Student: The target is a type II toxin-antitoxin system PemK/MazF family toxin from Anaerolineae.

Target sequence: MGLLKRGWVVLASYPFTDLTAVRRRPALVVPASDRPGDDCILAFITSRTEKVGATDLLLDVADPDFAAMGLRVSSVVRCGKLMTLSHRLLVGRIGYLSDQPMKQVNTRLRVALEL

Starting antibody Fv: VH: DVQLQESGPSLVKPSQTLSLTCSVTGDEGYTFTLSWIRKFPGNRLEYMGYVFVKGKKHYNPSLKSRISITRDTSKNQYYLDLNSVTTEDTATYYCANDLGWYWGQGTLVTVSA VL: DIVLTQSPATLSVTPGNSVSLSCRASQSIKESVHWYQQKSHESPRLLIKFNRPFHSGIPSRFSGSGSGTDFTLSINSVETEDFGMYFCQQAYSEPDTFGGGTKLEIK

Predicted structure:
């Protein structure tokens, strides 16, 4: 209890620019889970699957491991859309990505960050 | 605003099953991992466990043979069952998110003949 | 299991004074210590995570320090609202464990 682990799918509260709405959406925990800190780095997850770019990873409902991800529908991890959020904005863990999808996330992160 | 609330009987007889419910609101209908913790008289806290996706369970080994943590995603409810209770199971029972900052108010369960 | 030993069991303090609460782990948990406050008839409240305030709303008078096996929660200039129980917790090694608590009370 109290730790975040790399590869977790969490529910996070995202403040919107109009300040009148807070929406809770899935996000992927990117850094290693054993690092201390007040904030966490998350990769954005969207159900908008119309465009899957070079830095995106499609999470397909047909994937045998999809049920473990905690997502409702096919989704896209936007590895080029990283955000730093306070831990308090996290509601809880809803799922995780297994090792194989996480290897694909690593590749997309390297492309997005030009490393 | 996320809120957690425990409910269930406040009195249970020895050898029976202690059964509690945690109801969650404000979570947009997602099912997240939820932990159970209890506080004994004398202020000792014990982490009891949680259930995760795919029915994967993580229980404190001291409770492993007696505990079951389950959930009903359609009702957004989480359940704690503790079998074969004794007076030593008298405690205040809490549900909390597994990150540690959303807690229910707690419910005192007394095990007594 | 990792045992967390908190001392003292009770600490009496006059408001305005500073205090330090000790938590000792039976084996190294590196920096993986968390501190909770619990007042009478309330649920635990997370104050400190990995020796740092949980978020910016935690009063700056609370701070954590230590690594390995010896950890300290410091409260500078105790206020009347600070009285209650304080627990340390580790989630470094399963199962998660809590310390026995320190009761902070008015002198």
């Amino acid at each position: 209890m109290g730790l975040l682990k790399r590869g977790w799918v969490v529910l996070a509260s995202y403040p919107f620019t109009d300040l009148t709405a807070v929406r809770r959406r899935p996000a992927l925990v990117v850094p290693a889970s054993d690092r201390p800190g007040d904030d966490c780095i998350l990769a954005f997850i969207t159900s908008r699957t119309e465009k899957v770019g070079a830095t995106d990873l499609l999470l397909d409902v047909a994937d045998p491991d999809f049920a473990a991800m905690g997502l409702r529908v096919s989704s896209v991890v936007r590895c080029g859309k990283l955000m730093t959020l306070s831990h308090r904005l996290l509601v809880g863990r809803i799922g995780y990505l297994s090792d194989q999808p996480m290897k694909q996330v690593n590749t997309r992160l390297r492309v997005a960050l030009e490393l | 605003d996320v809120q957690l609330q425990e409910s269930g009987p406040s009195l249970v007889k020895p050898s029976q099953t202690l059964s509690l419910t945690c109801s969650v609101t404000g979570d947009e209908g997602y099912t997240f991992t939820l932990s159970w913790i209890r506080k004994f008289p004398g202020n000792r806290l014990e982490y009891m466990g949680y259930v995760f996706v795919k029915g994967k369970k993580h229980y404190n080994p001291s409770l492993k043979s007696r505990i079951s943590i389950t959930r009903d995603t359609s009702k957004n409810q989480y359940y704690l069952d503790l079998n074969s209770v004794t007076t030593e199971d008298t405690a205040t029972y809490y549900c909390a998110n597994d990150l540690g900052w959303y807690w229910g108010q707690g419910t005192l369960v007394t095990v007594s003949a | 299991d990792i045992v967390l030993t908190q001392s003292p069991a009770t600490l009496s303090v006059t408001p305005g004074n500073s205090v330090s609460l000790s938590c000792r782990a039976s084996q190294s948990i590196k920096e993986s210590v968390h501190w909770y406050q619990q007042k009478s008839h309330e649920s635990p409240r997370l104050l400190i995570k990995f020796n740092r305030p949980f978020h910016s709303g935690i009063p700056s008078r609370f701070s954590g320090s230590g690594s390995g096996t010896d950890f300290t929660l410091s409260i500078n200039s105790v206020e009347t609202e600070d009285f209650g129980m304080y627990f340390c917790q580790q989630a470094y090694s399963e199962p998660d464990t809590f310390g026995g608590g320190t009761k902070l009370e008015i002198k």

Tutor: All the structures and binding outcomes here come from computation, and none is a measurement.

Student: Numbering each chain sequentially, with H: for heavy, L: for light and no prefix for the target, would H:Y102W be a step backward?

Tutor: Yes, predicted binding worsens. H:Tyr102, in CDR-H3, rests against Val91. Tryptophan keeps that contact and adds a hydrogen bond to the Val91 backbone, while H:Lys54 loses Ala68. The contacts don't clearly explain the decline.

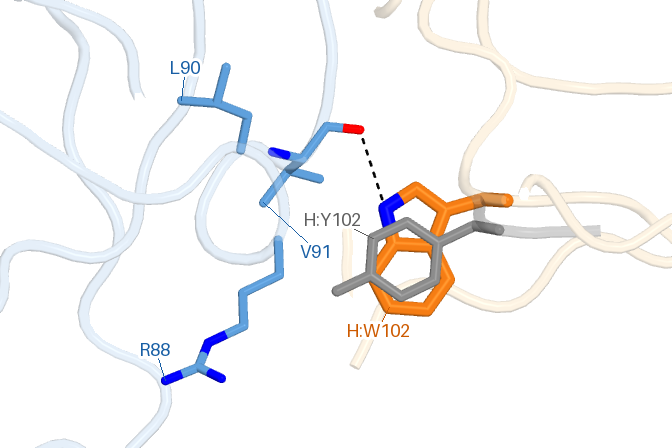
H:Y102W near Arg88, Leu90 and Val91, with the old side chain gray, the new one orange and target residues blue. These views use one predicted model apiece and draw its polar contacts as dashes; the text counts only contacts that most of the models share.

Student: Does H:V53F make this a weaker binder?

Tutor: Yes, weaker in the prediction. H:Val53, in CDR-H2, fits against Ala68, Gly95 and Tyr96. Phenylalanine gives up Ala68 and reaches Arg93 and Ile94 instead. Perhaps the ring is too bulky for the spot valine occupies.

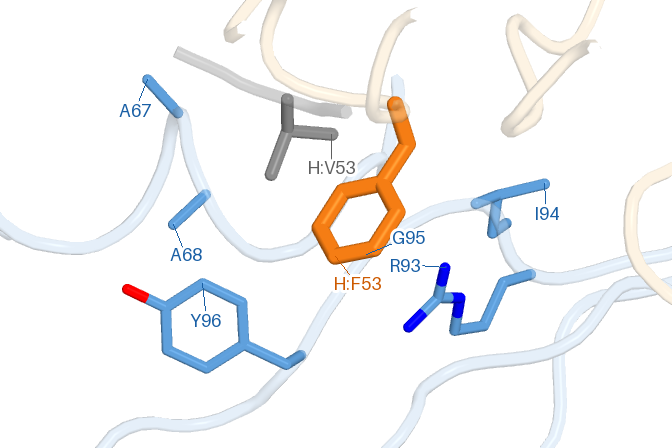
H:V53F among Ala68, Arg93, Ile94, Gly95 and Tyr96.

Student: Is H:T33N with H:F52L and H:L99F something I'd regret ordering?

Tutor: Probably; predicted binding gets far worse, and the variant has no reliable placement on the target. In the parent, H:Thr33 hydrogen-bonds to the backbone and side chain of Arg93. H:Phe52 covers Arg93, Gly95 and Tyr96, and H:Leu99 meets Leu4, Leu90 and Gly92. All three heavy-chain loops change along one target segment, so no single swap can be blamed.

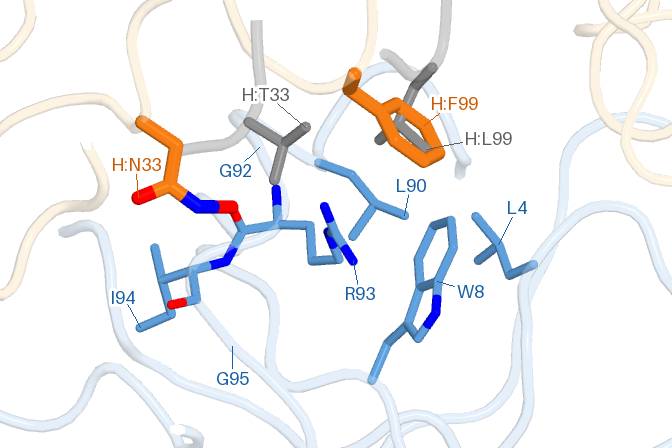
H:L99F and H:T33N near Leu4, Leu90, Gly92 and Arg93.

Student: Would H:D27S, H:Y50F and H:D98E together set the binder back?

Tutor: No, they are a predicted step forward, and this variant becomes the parent. H:27, in CDR-H1, only grazes Leu11 before and after. H:50, in CDR-H2, loses its hydroxyl and most of its contact with Arg93. In CDR-H3, H:Glu98 keeps the salt bridge to Arg93 but drops aspartate's backbone hydrogen bond to Gly2. The longer acid may meet the arginine more comfortably, or removing a charge near Leu11 may help, but the credit belongs to the set.

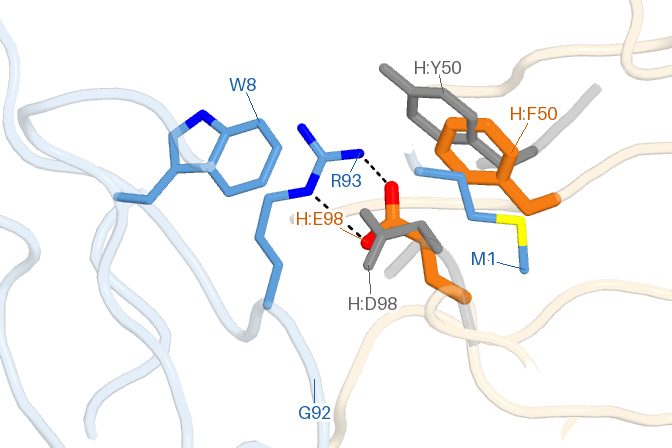
H:D98E and H:Y50F near Met1, Trp8, Gly92 and Arg93.

Student: Do H:T31F, H:V53F and L:R52K weaken binding?

Tutor: Yes, it is modelled as weaker. H:31 skims Ile94 as threonine and gains little as phenylalanine. L:52, in CDR-L2, trades a faint contact with Asp38 for one with Gly37. H:Phe53 reaches Ile94 but abandons Ala68 and Tyr96. That echoes its poor showing alone, though the other swaps may contribute.

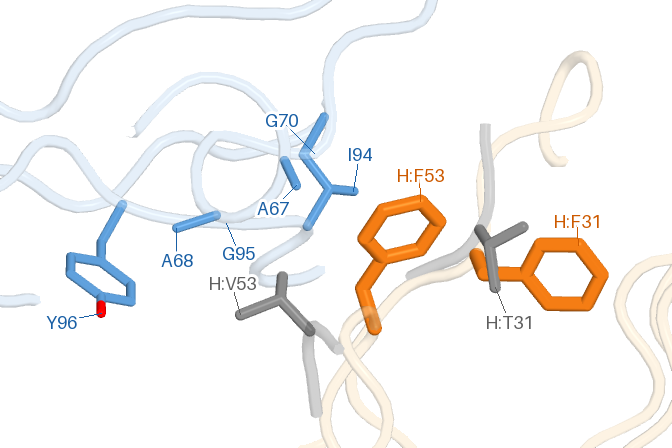
H:V53F and H:T31F near Ala68, Ile94, Gly95 and Tyr96.

Student: Would I regret ordering H:L99Y?

Tutor: No, it improves predicted binding, and we carry it forward as the new parent. H:Leu99, in CDR-H3, had been left with just Leu90. Tyrosine spreads across Leu90, Val91 and Gly92. Glycine has no side chain, so a flat ring can lie close to the strand there, which plausibly explains the gain.

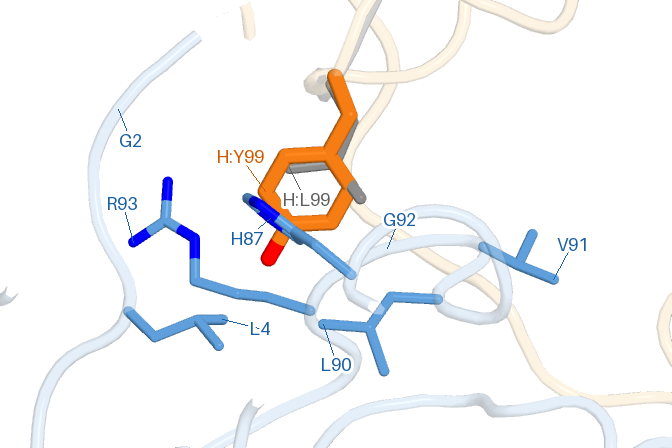
H:L99Y beside Leu90, Val91 and Gly92.

Student: Would H:F32G be a step backward?

Tutor: Yes, a large one in the prediction, with no trustworthy binding position. H:Phe32, in CDR-H1, lies against Val91 and Gly92. Glycine removes that hydrophobic cover and makes the loop more flexible, and either effect could undermine the interface.

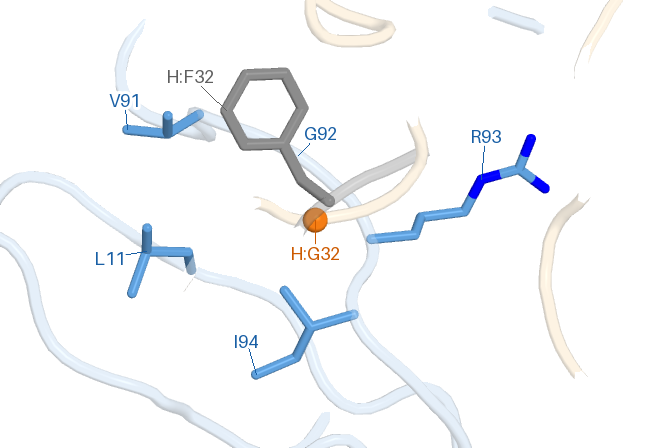
H:F32G near Leu11, Val91, Gly92 and Ile94.

Student: Does H:S27L make the binder weaker?

Tutor: Yes, it is predicted to be much weaker. Serine hardly reaches Leu11, while leucine makes real contact. Elsewhere, H:Lys54 gains Ala67 and H:Tyr99 gains Leu4, but H:Val2 loses Val91, H:Val53 loses Tyr96 and H:Trp101 loses His87. Making room for the branched side chain may disturb the wider fit.

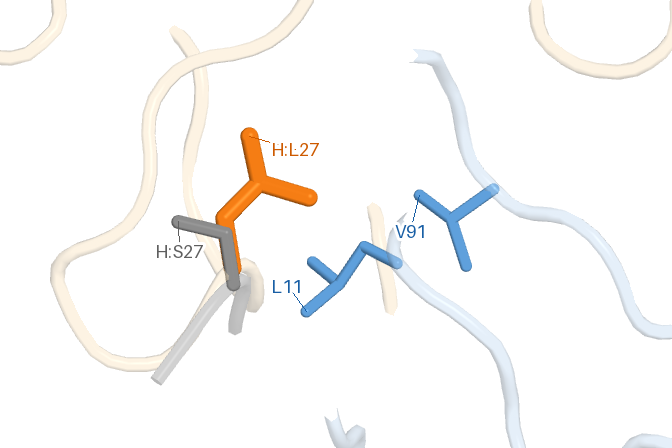
H:S27L beside Leu11 and Val91.

Student: Is H:Y30D an order I'd regret?

Tutor: Probably; computed binding falls sharply, and no convincing complex emerges. H:Tyr30, in CDR-H1, nestles among Leu11, Pro26, Arg72 and Ile94. Aspartate might seem a good partner for Arg72, but the patch is mostly hydrophobic. A short, charged side chain would likely leave it unfilled and be costly to bury.

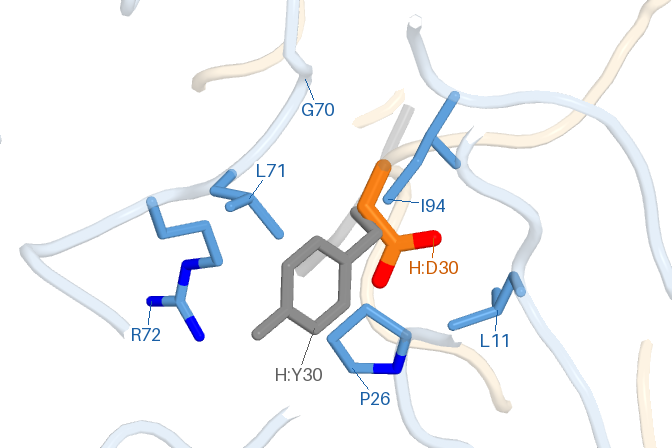
H:Y30D, overlaid on the parent's pose, near Leu11, Pro26, Arg72 and Ile94.

Student: Would combining H:Y30K, H:T33N and H:Y99F be a step back?

Tutor: Yes, predicted binding worsens greatly, and the variant's placement is uncertain. Lysine replaces the ring at H:30 with a positive charge near Arg72. Asparagine changes the residue bonded to the Arg93 backbone, and phenylalanine removes the hydroxyl from the ring over Leu90 to Gly92. This variant can't separate their effects.

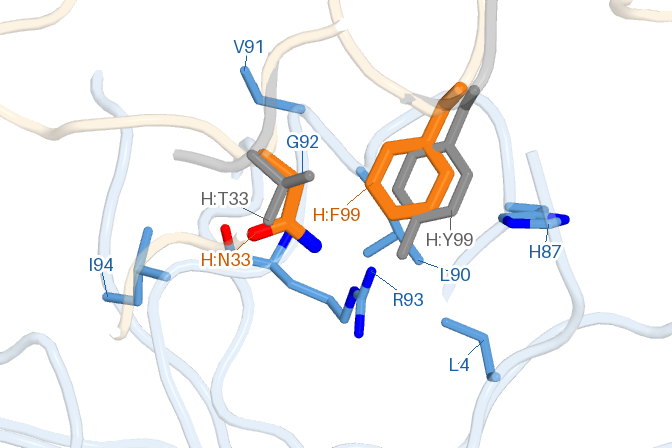
H:Y99F and H:T33N, overlaid on the parent's pose, near Leu90, Val91, Gly92 and Arg93.

Student: Does H:G26P weaken the binder?

Tutor: Yes, greatly, according to the prediction. H:Gly26, in CDR-H1, only brushes Arg24, and proline presses closer. However, H:Asp1 loses its salt bridge to Arg24, H:Thr33 loses a hydrogen bond to the Arg93 backbone, and H:Phe52 loses Gly95. Proline's rigid backbone may deny the loop a shape that glycine allows.

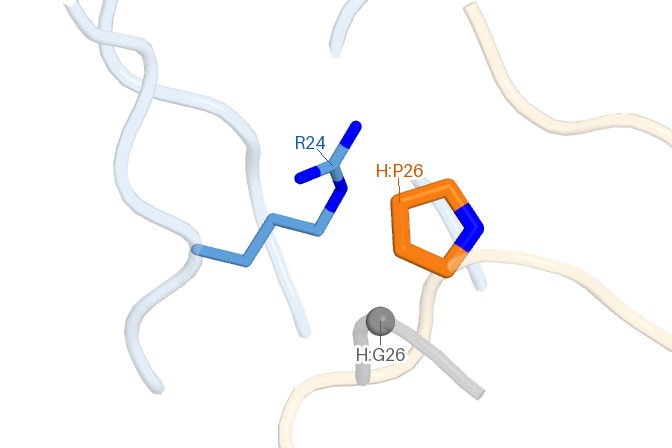
H:G26P beside Arg24.

Student: Would I be sorry to order H:F32Y with H:Y102R and L:R52A?

Tutor: Probably; modelled binding gets far worse, and the antibody sits differently. H:32 leaves Val91 and Gly92 for Arg25 and Pro26. H:Tyr102 had touched Val91 and hydrogen-bonded to Arg24, whereas arginine finds no lasting partner. L:52 loses its hydrogen bond to the Pro36 backbone and merely skims Arg93. Repulsion between H:Arg102 and Arg24 is conceivable, but the swaps aren't separable.

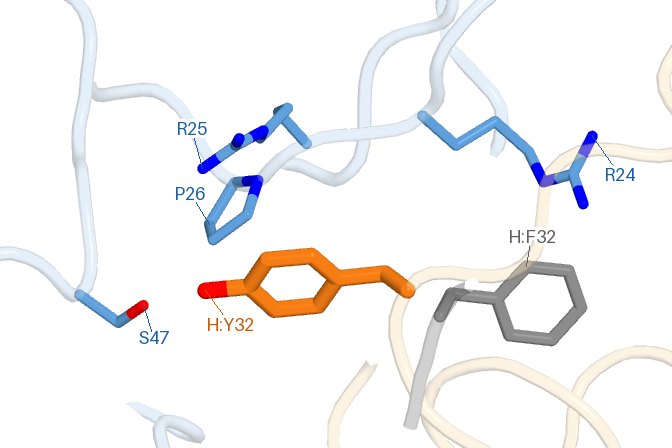
H:F32Y near Arg24, Arg25, Pro26 and Ser47, with the parent overlaid on the new pose.

Student: Would H:Y99H be a move backward?

Tutor: Yes, a large predicted drop. Histidine keeps no steady hold on the target where tyrosine covered Leu90, Val91 and Gly92. The binder shifts, H:Val2 loses Val91, and H:Trp101 loses both His87 and its hydrogen bond to the Leu90 backbone. A smaller, more polar ring seems ill suited to this hydrophobic surface.

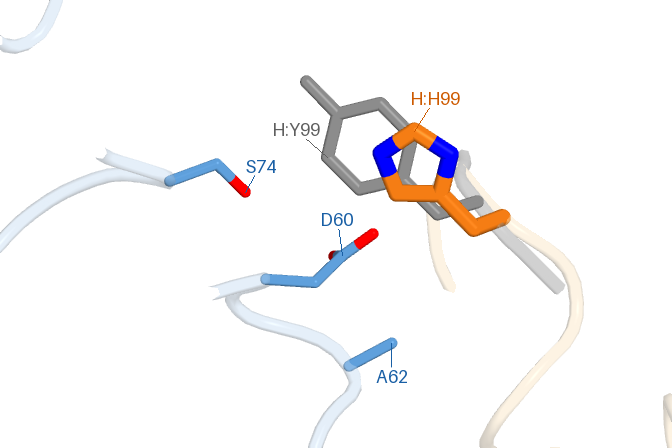
H:Y99H with Asp60, Ala62 and Ser74, the parent overlaid on the new pose.

Student: Does H:Y99F alone make it a weaker binder?

Tutor: No, predicted binding is about unchanged, and the parent stays. Phenylalanine keeps Leu90, Val91 and Gly92 and adds Leu4 and Trp8, while H:Val53 loses Gly95 and H:Trp101 loosens against Leu90. Given the leucine and histidine results, a large hydrophobic ring appears to matter more than the hydroxyl.

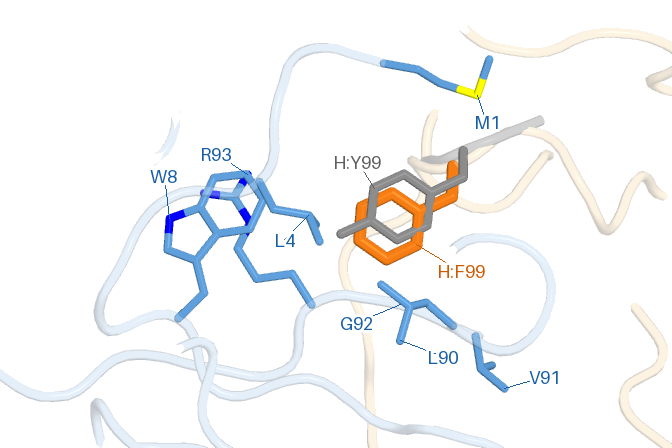
H:Y99F among Leu4, Trp8, Leu90, Val91 and Gly92.

Student: Is H:T33N by itself something I'd regret ordering?

Tutor: Probably; predicted binding gets far worse. Asparagine keeps the backbone-to-backbone hydrogen bond with Arg93 but loses threonine's additional bond to that backbone. H:Phe52 also loses Tyr96, and L:Phe50 loses Pro36. Threonine's short reach likely places its hydroxyl where the longer amide cannot substitute. This swap could account for much of the damage in the combinations containing it.

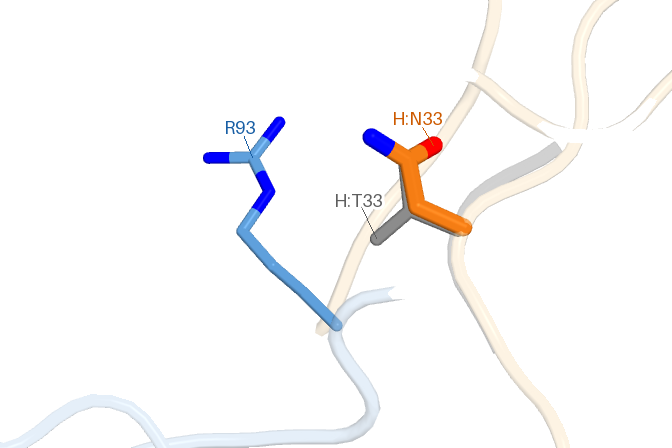
H:T33N beside Arg93.

Student: Which design comes out best?

Tutor: The one carrying H:D27S, H:Y50F, H:D98E and H:L99Y. It is predicted to bind far better than the start, with a confidently modelled interface.

Final sequence: VH: DVQLQESGPSLVKPSQTLSLTCSVTGSEGYTFTLSWIRKFPGNRLEYMGFVFVKGKKHYNPSLKSRISITRDTSKNQYYLDLNSVTTEDTATYYCANEYGWYWGQGTLVTVSA VL: DIVLTQSPATLSVTPGNSVSLSCRASQSIKESVHWYQQKSHESPRLLIKFNRPFHSGIPSRFSGSGSGTDFTLSINSVETEDFGMYFCQQAYSEPDTFGGGTKLEIK

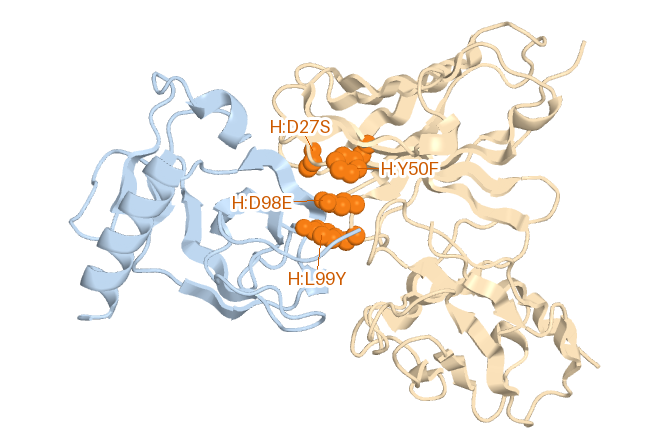
The whole final complex, with the target pale blue, the binder pale orange and side chains that differ from the start as orange spheres.

Student: What does this target want from a binder?

Tutor: The predictions favor a close fit along Leu90 to Tyr96. That means phenylalanine at H:32 and tyrosine or phenylalanine at H:99 over Val91 and Gly92, threonine at H:33 bonding to the Arg93 backbone, and an acid at H:98 pairing with its side chain. They also favor tyrosine at H:30 in the patch around Leu11 and Ile94, compact valine at H:53, and tyrosine at H:102 by Arg24 and Val91. H:Phe52, H:Trp101 and light-chain contacts near Met1, Pro36 and Arg88 complete the modelled interface, though their individual worth is untested.

They disfavor replacing the central rings with small, charged or more polar residues, asparagine at H:33, proline at H:26, and extra bulk at H:27, H:53 or H:102. A new local contact is a poor guide when established contacts elsewhere are lost.